Substitutions in a nanobody against oyster cytochrome b-c1 complex subunit 7

The starting design was a 115-residue nanobody modelled against a largely helical surface of cytochrome b-c1 complex subunit 7 from oysters (Ostreidae). All structures and binding effects described here were computed, not measured.

Target sequence: MAKAVANRSLSYKIKRWMYYKSYFPSLGLWRDDMLRETPFLKEALKRCPREDLEARNYRIARATVLFNNRIQLPEDQWTKLDEDRLYLTPIMKQIQKEVKEREEYEKSK

Starting design: QLQLVESGGGLVQAGGSMRLSCAASRNIDDLPVGWHRQAPGKQRELVAKIYRVLIHYADSVKGRFTISRDNTKNTVYLQMNSLKVEDTAVYYCAAYELFDDELYWGQGTQVTVSS

Predicted starting complex, target first:
């Protein structure tokens, strides 16, 4: 029982370490800013709240300038794991679910 | 869901070499992937990590271990040279799936270095 609770703590510590060693937080990017352009992402962006899109656009624009100038943010300004919200991932998962349900319906005919 | 399977462990004499493999069930090119190890009575510790072109090693293994990957096989390798008795541990592969916020582990492979 106690070890099961500690497993979350250990996994969090290791995720945090792997997160901050991945470069993108030093450019102020969030995880979902790193998603690859696919048809699922294009659809997710259509469904994404305007506030989240505007914030994403700012973060990407800032990161582009930082990257092009070979600069990182000061460490106290890096994206923090606890503040990095997965704002596109849930939308992408819903789209994938809808596609899977459609495909299974078509096969069951 | 992501499955990781380690292989390549076994018994080796000090000074010897061994290569571990971590085969993934799907593409892991864009994920941080690391090797960790746990010796008896000790906490699990990082050995090496690879993410895109970024590579990191624990100080205790620098110059002796090399992490690499083959994206065509969805596999990450750990080449271990100049092995020491202190390298004896269970070695685990871990991948951090950034987009589901989950850390996936293999079941581990035993490495035993005899003097």

Numbering runs sequentially along each chain, without an antibody scheme. In the binder's CDR3, Y96, L98, F99 and D101 surrounded target R31, while L103 lay against target S11, I14 and K15. CDR2 covered target W17, M18, K21 and S22, and P32 in CDR1 also met target M18. Framework residues rested on target I14 and W17. Each variant was built on the best design so far, called the template, and compared with it.

The first variant combined Y to H at position 51 with F to V at position 99. Binder Y51 had touched target S22, and F99 had lain against target R31, M34 and L35. The pair was predicted to be harmful. No reliable binding arrangement emerged, and neither substitution could be blamed individually.

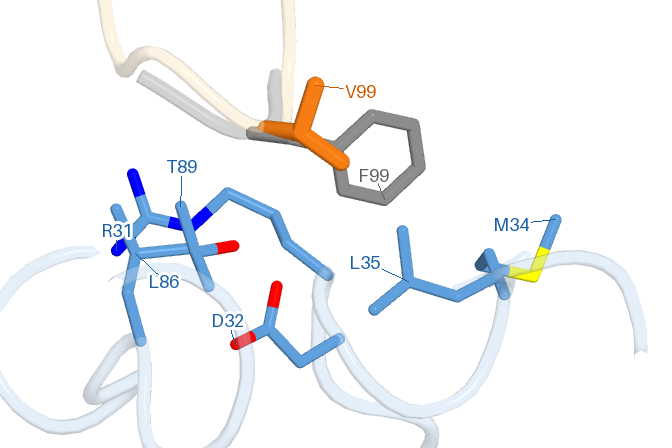
F to V at position 99 near target R31, M34 and L35, with the old side chain gray, the new one orange and target residues blue. The close-ups each come from a single predicted structure, whose polar contacts are dashed; the text goes by what most predictions agree on, which may be fewer bonds.

Next came A to L at position 94, where the CDR3 alanine only grazed target M18. This was expected to enhance affinity, and the variant became the template. Leucine packed against M18, probably filling space that alanine had left empty. Binder D29 and D30 also gained contacts with target R36, while F99 lost its contact with target M34.

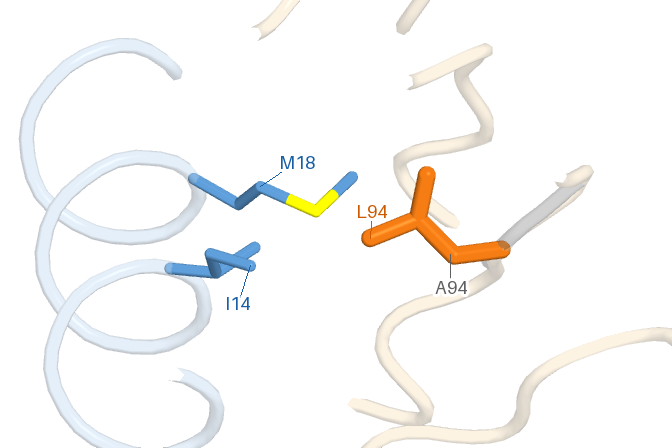
A to L at position 94 beside target I14 and M18.

L to D at position 98 was then paired with D to Q at position 100. In CDR3, L98 had rested on target F24 and R31, and D100 had brushed target K93. The variant was predicted to be very harmful and could not be placed confidently. Burying a charge against F24 was a plausible cause, though the pairing left this unproven.

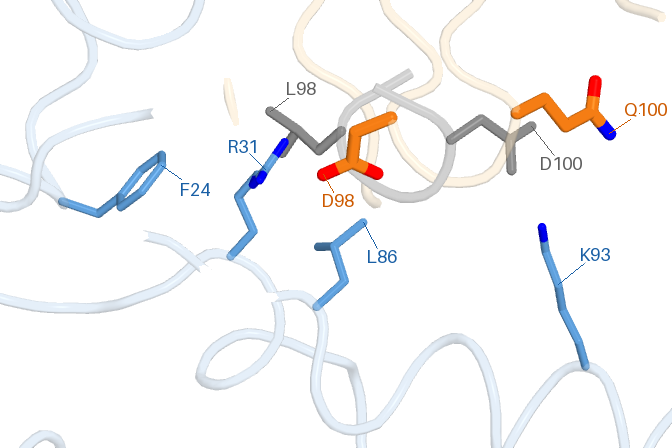
L to D at position 98 and D to Q at position 100, with target F24, R31 and K93.

Another variant carried R to N at position 52 and F to T at position 99. R52 in CDR2 had hydrogen-bonded to the backbone of target M34, while F99 contacted target R31, D32 and L35. Affinity was expected to fall sharply. The modelled complex was uncertain, perhaps because both shorter side chains fell short of their partners.

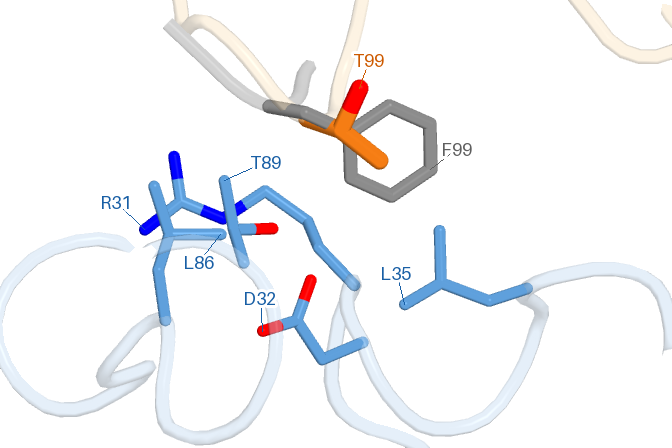
F to T at position 99 near target R31, D32 and L35.

G to I at position 34 came with D to E at position 101. G34 in CDR1 had scarcely reached target M18, whereas D101 formed salt bridges with target K15 and R31 and a backbone hydrogen bond to K15. Together they were predicted to be very harmful. Without a dependable structure, crowding by isoleucine and disturbed salt bridges both remained possible explanations.

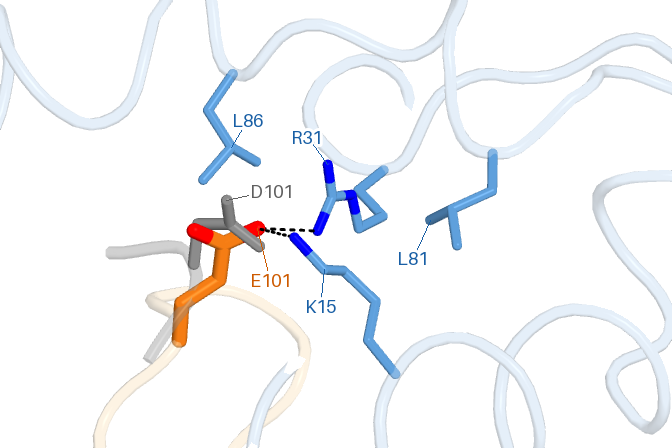
D to E at position 101 near target K15 and R31.

The next pair was K to R at position 49 and L to H at position 98. K49 in CDR2 had lain across target W17, M18 and K21, hydrogen-bonding to the K21 backbone, and L98 had touched target F24 and R31. A large reduction in affinity was expected, and no convincing complex formed. Arginine's broader tip or histidine's polarity might have fitted poorly.

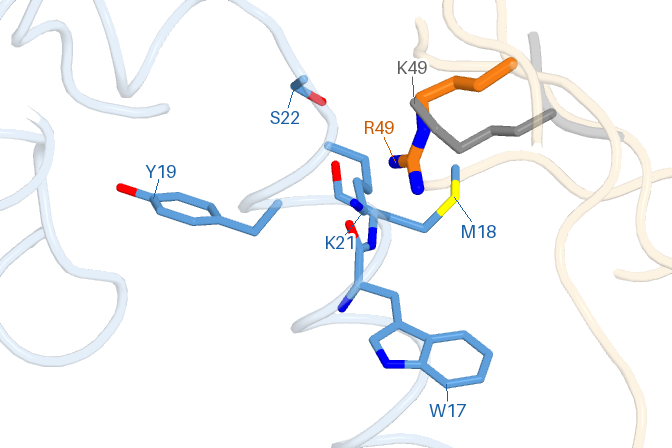
K to R at position 49 beside target W17, M18 and K21.

D to L at position 30 was tried with L to I at position 54. D30 in CDR1 had formed a salt bridge with target R36, and L54 in CDR2 had touched target S22 and Y23. The combination was predicted to be harmless but no better, so the template stayed. I54 kept the Y23 contact, L30 found no steady partner, and binder D29 also lost its bridge to R36. Those salt bridges therefore seemed dispensable, as solvent-exposed ones often are.

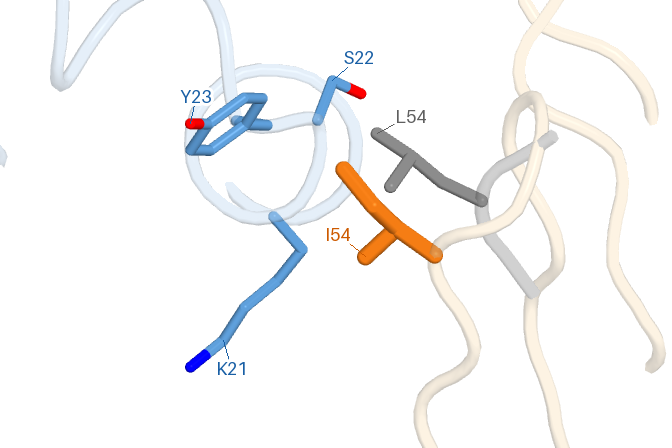
L to I at position 54 beside target K21, S22 and Y23.

Y to S at position 51 accompanied L to P at position 54. The tyrosine had contacted target S22 and F24, and the leucine target S22 and Y23. Expected affinity was about unchanged, and the template was kept. S51 only grazed S22, but P54 packed against it and binder V53 reached Y23, possibly compensating for the missing ring.

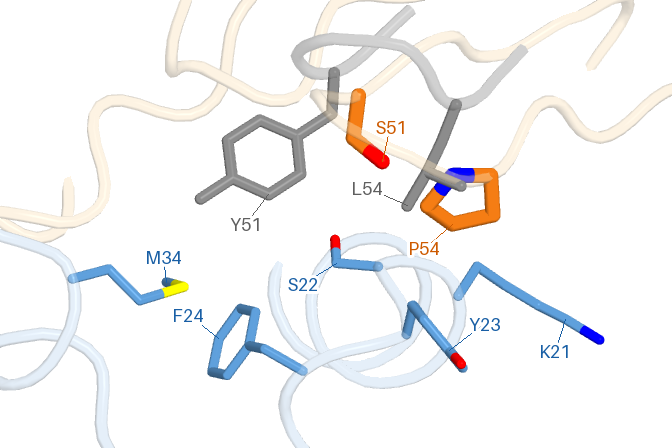
L to P at position 54 and Y to S at position 51, with target S22, Y23 and F24.

L to Y at position 94 replaced the leucine resting on target M18. It was predicted to be harmful. Tyrosine made no lasting target contact and the binder shifted, separating its D30 from target R36 and its L46 from target W17. The ring was probably too large for the space.

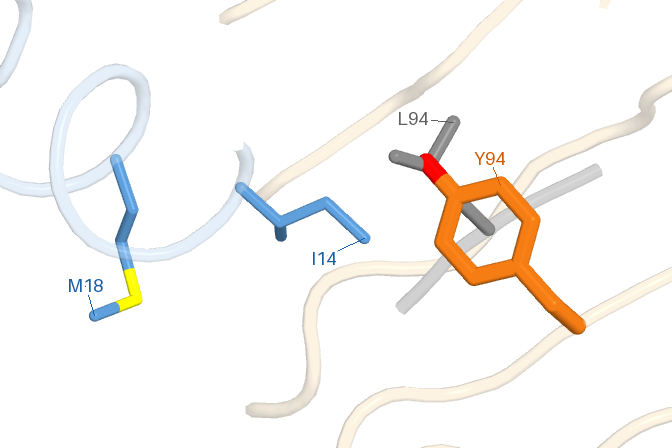
L to Y at position 94 beside target I14 and M18.

Y to F at position 51 was combined with R to I at position 52. Y51 had touched target S22 and F24, and R52 had bonded to the backbone of target M34. This was expected to reduce affinity greatly, and it yielded no trustworthy placement. Stripping hydrogen-bonding groups from adjacent CDR2 side chains may have been responsible.

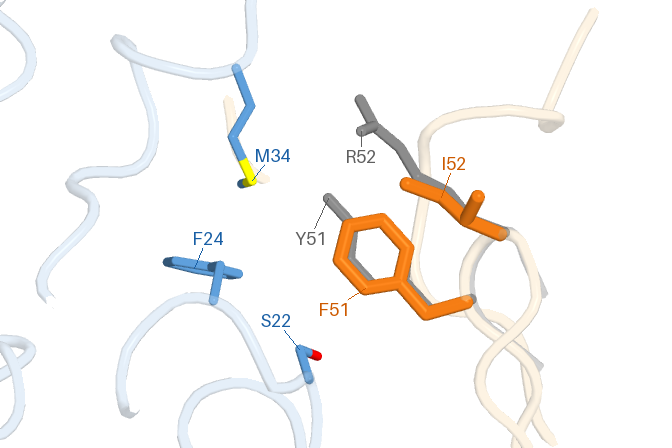
Y to F at position 51 and R to I at position 52, with target S22, F24 and M34.

D to E at position 101 was then made alone, replacing the aspartate that bridged target K15 and R31. It was predicted to be very harmful, again leaving the complex unresolved. This substitution was thus enough to account for the earlier result with I34. Glutamate kept the charge but added a methylene group, suggesting that the site required precise reach.

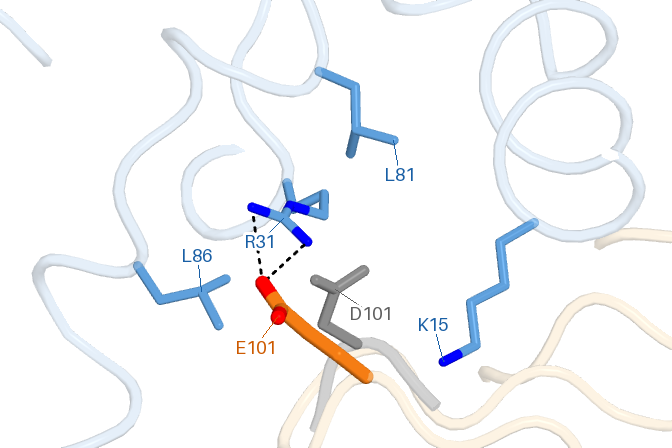
D to E at position 101 with target K15, R31, L81 and L86.

R to I at position 52 was next joined by L to F at position 98. The arginine had bonded to target M34, and the leucine had rested on target F24 and R31. The pair was expected to reduce affinity. F98 kept both partners, but I52 hardly reached M34, and binder F99 moved from target R31 and L35 to T89, M92 and K93. Either the lost hydrogen bond or the displaced ring could have mattered.

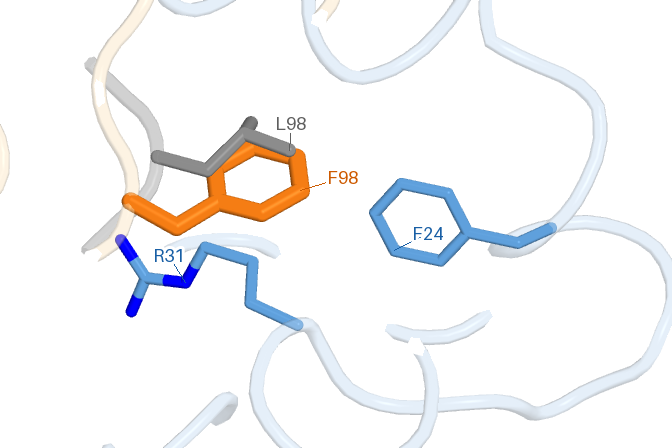
L to F at position 98 beside target F24 and R31.

On its own, Y to F at position 51 removed just the hydroxyl from the ring touching target S22 and F24. The substitution was predicted to be harmful. F51 contacted target F24 and M34, binder R52 came near the like-charged target R36, and binder D29 lost its bridge to R36. The hydroxyl may have helped position the loop, consistent with the tolerated serine variant.

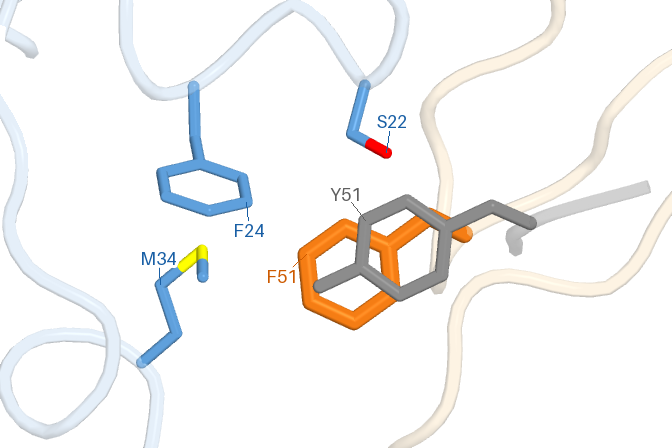
Y to F at position 51 near target S22, F24 and M34.

L to Q at position 98 altered the side chain lying against target F24 and R31. Expected affinity dropped steeply, and no credible binding arrangement remained. Glutamine is near leucine in size but polar, so this patch probably needed a hydrophobic partner, as the aspartate and histidine variants had also suggested.

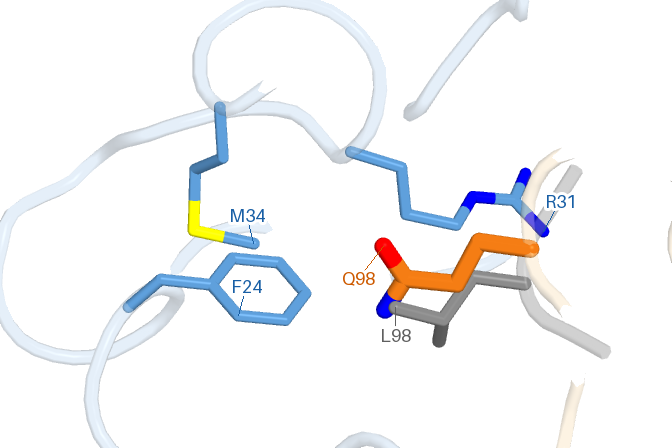
L to Q at position 98 near target F24, R31 and M34.

L to G at position 94 returned to the contact with target M18. It was predicted to be harmful. Glycine made only glancing contact there, and binder D29 lost its salt bridge to target R36. Together with alanine and tyrosine, this pointed to a space suited to a medium-sized hydrophobic side chain.

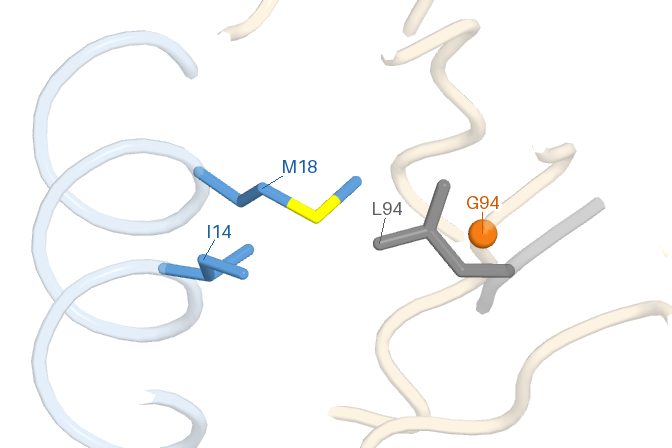
L to G at position 94 beside target I14 and M18.

L to Y at position 31 changed a CDR1 residue with no stable target contact. This was predicted to be helpful, and Y31 joined L94 in the template. Tyrosine had no stable contact either. Binder D29 and L103 lost contacts with target R36 and S11, respectively, and binder R52 approached the like charge of R36. The contacts did not explain the gain.

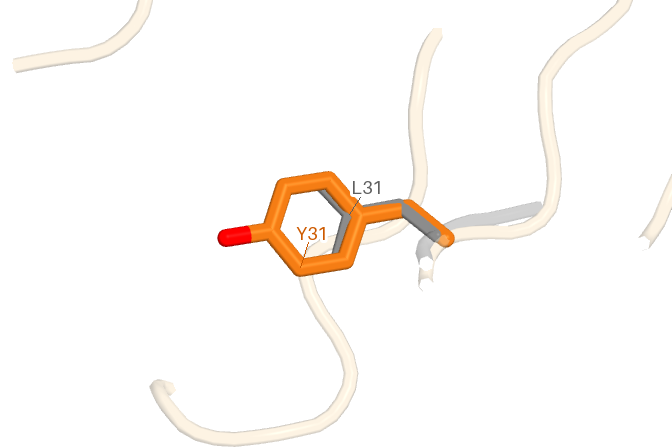
L to Y at position 31, with no target residue close enough to be drawn.

R to L at position 52 replaced an arginine that bonded to the backbone of target M34 while sitting near the positive target R36. Affinity was expected to decline. Leucine made no persistent contact, suggesting that the hydrogen bond was worth more than any relief from repulsion.

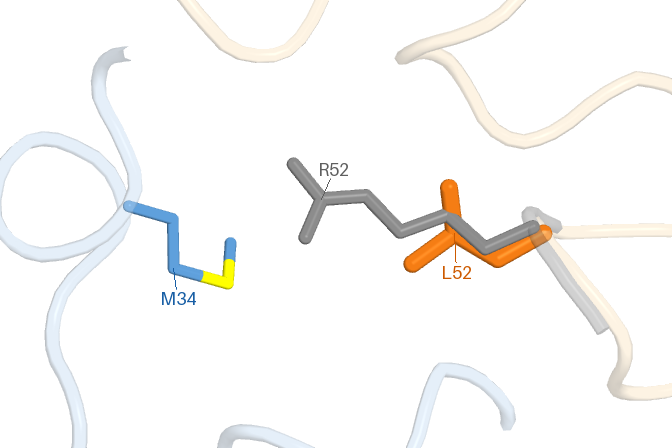
R to L at position 52 near target M34.

P to L at position 32 was paired with L to F at position 54. P32 now only skimmed target M18 and S22, and L54 touched target Y23. The pair was expected to enhance affinity greatly, and both entered the template. L32 packed against M18 and S22, and F54 against Y23. Binder K49 traded its hydrogen bond to the target K21 backbone for bonds to the W17 and M18 backbones. Binder H36 replaced it in packing against W17, and binder D30 stopped packing against target R36. Fuller coverage of M18 and an aromatic partner for Y23 were plausible reasons, but neither substitution was tested alone.

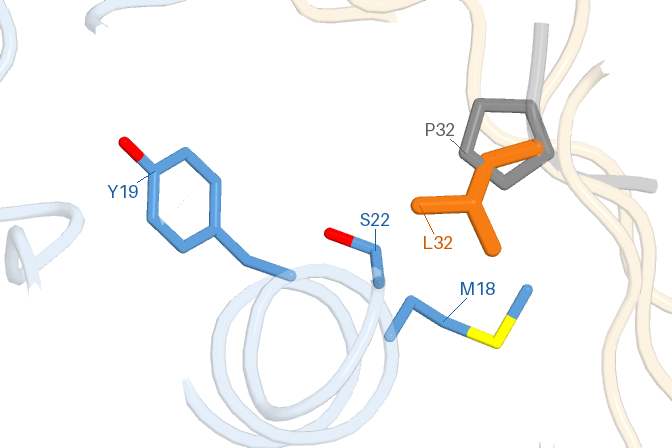
P to L at position 32 beside target M18, Y19 and S22.

F to W at position 99 enlarged the ring lying on target R31, M34 and L35. It was predicted to be very harmful. Tryptophan kept R31 and L35 and hydrogen-bonded to target D32, but lost M34. Binder Y51 moved from target F24 to M34, binder K49 switched a backbone bond from target Y20 to K21, and binder H56 lost K21. The bulkier ring apparently disturbed CDR2 more than its new bond could repay.

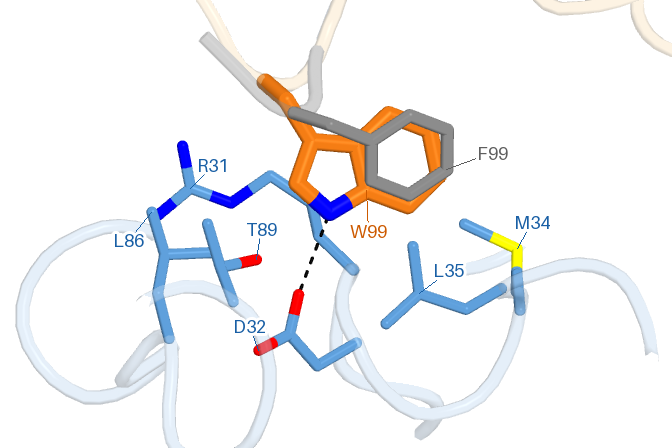
F to W at position 99 near target R31, D32, M34 and L35.

The best design carried L to Y at position 31, P to L at position 32, L to F at position 54 and A to L at position 94. It was expected to bind far better than the starting design, and its interface was modelled with confidence.

Final design: QLQLVESGGGLVQAGGSMRLSCAASRNIDDYLVGWHRQAPGKQRELVAKIYRVFIHYADSVKGRFTISRDNTKNTVYLQMNSLKVEDTAVYYCLAYELFDDELYWGQGTQVTVSS

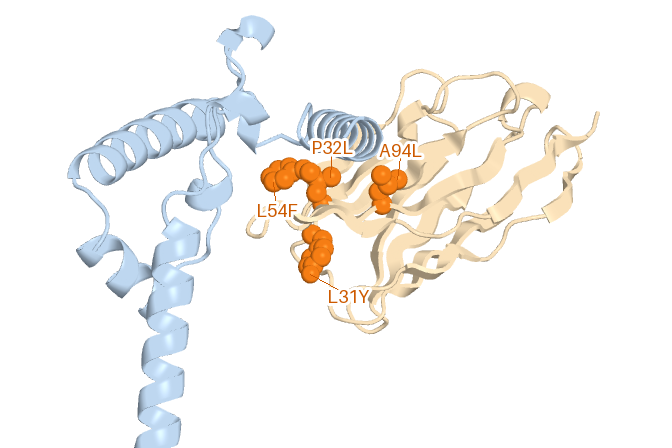
The whole final complex, with the target pale blue, the binder pale orange and side chains that differ from the start as orange spheres.

Against this target, the predictions favored medium-sized hydrophobic side chains around target M18, supplied by binder L94 and L32. The gain with L32 was shared with F54, facing target Y23, while binder Y31 helped for unexplained reasons. Around target K15, F24 and R31, they favored keeping the binder's short acidic D101, aliphatic L98 and aromatic F99. In CDR2, they favored tyrosine over phenylalanine at position 51, and retaining R52 and, less certainly, K49 for hydrogen bonds to the target backbone. Binder Y96, L103 and the framework contacts with target I14 and W17 also contributed to the modelled interface but were never varied.

The predictions argued against a polar residue at binder position 98, a tiny or bulky one at 94, an aliphatic one at 52, tryptophan at 99 and even the conservative glutamate at 101. Positions 30 and 54 appeared more forgiving, and salt bridges to target R36 seemed to matter much less than those to target K15 and R31.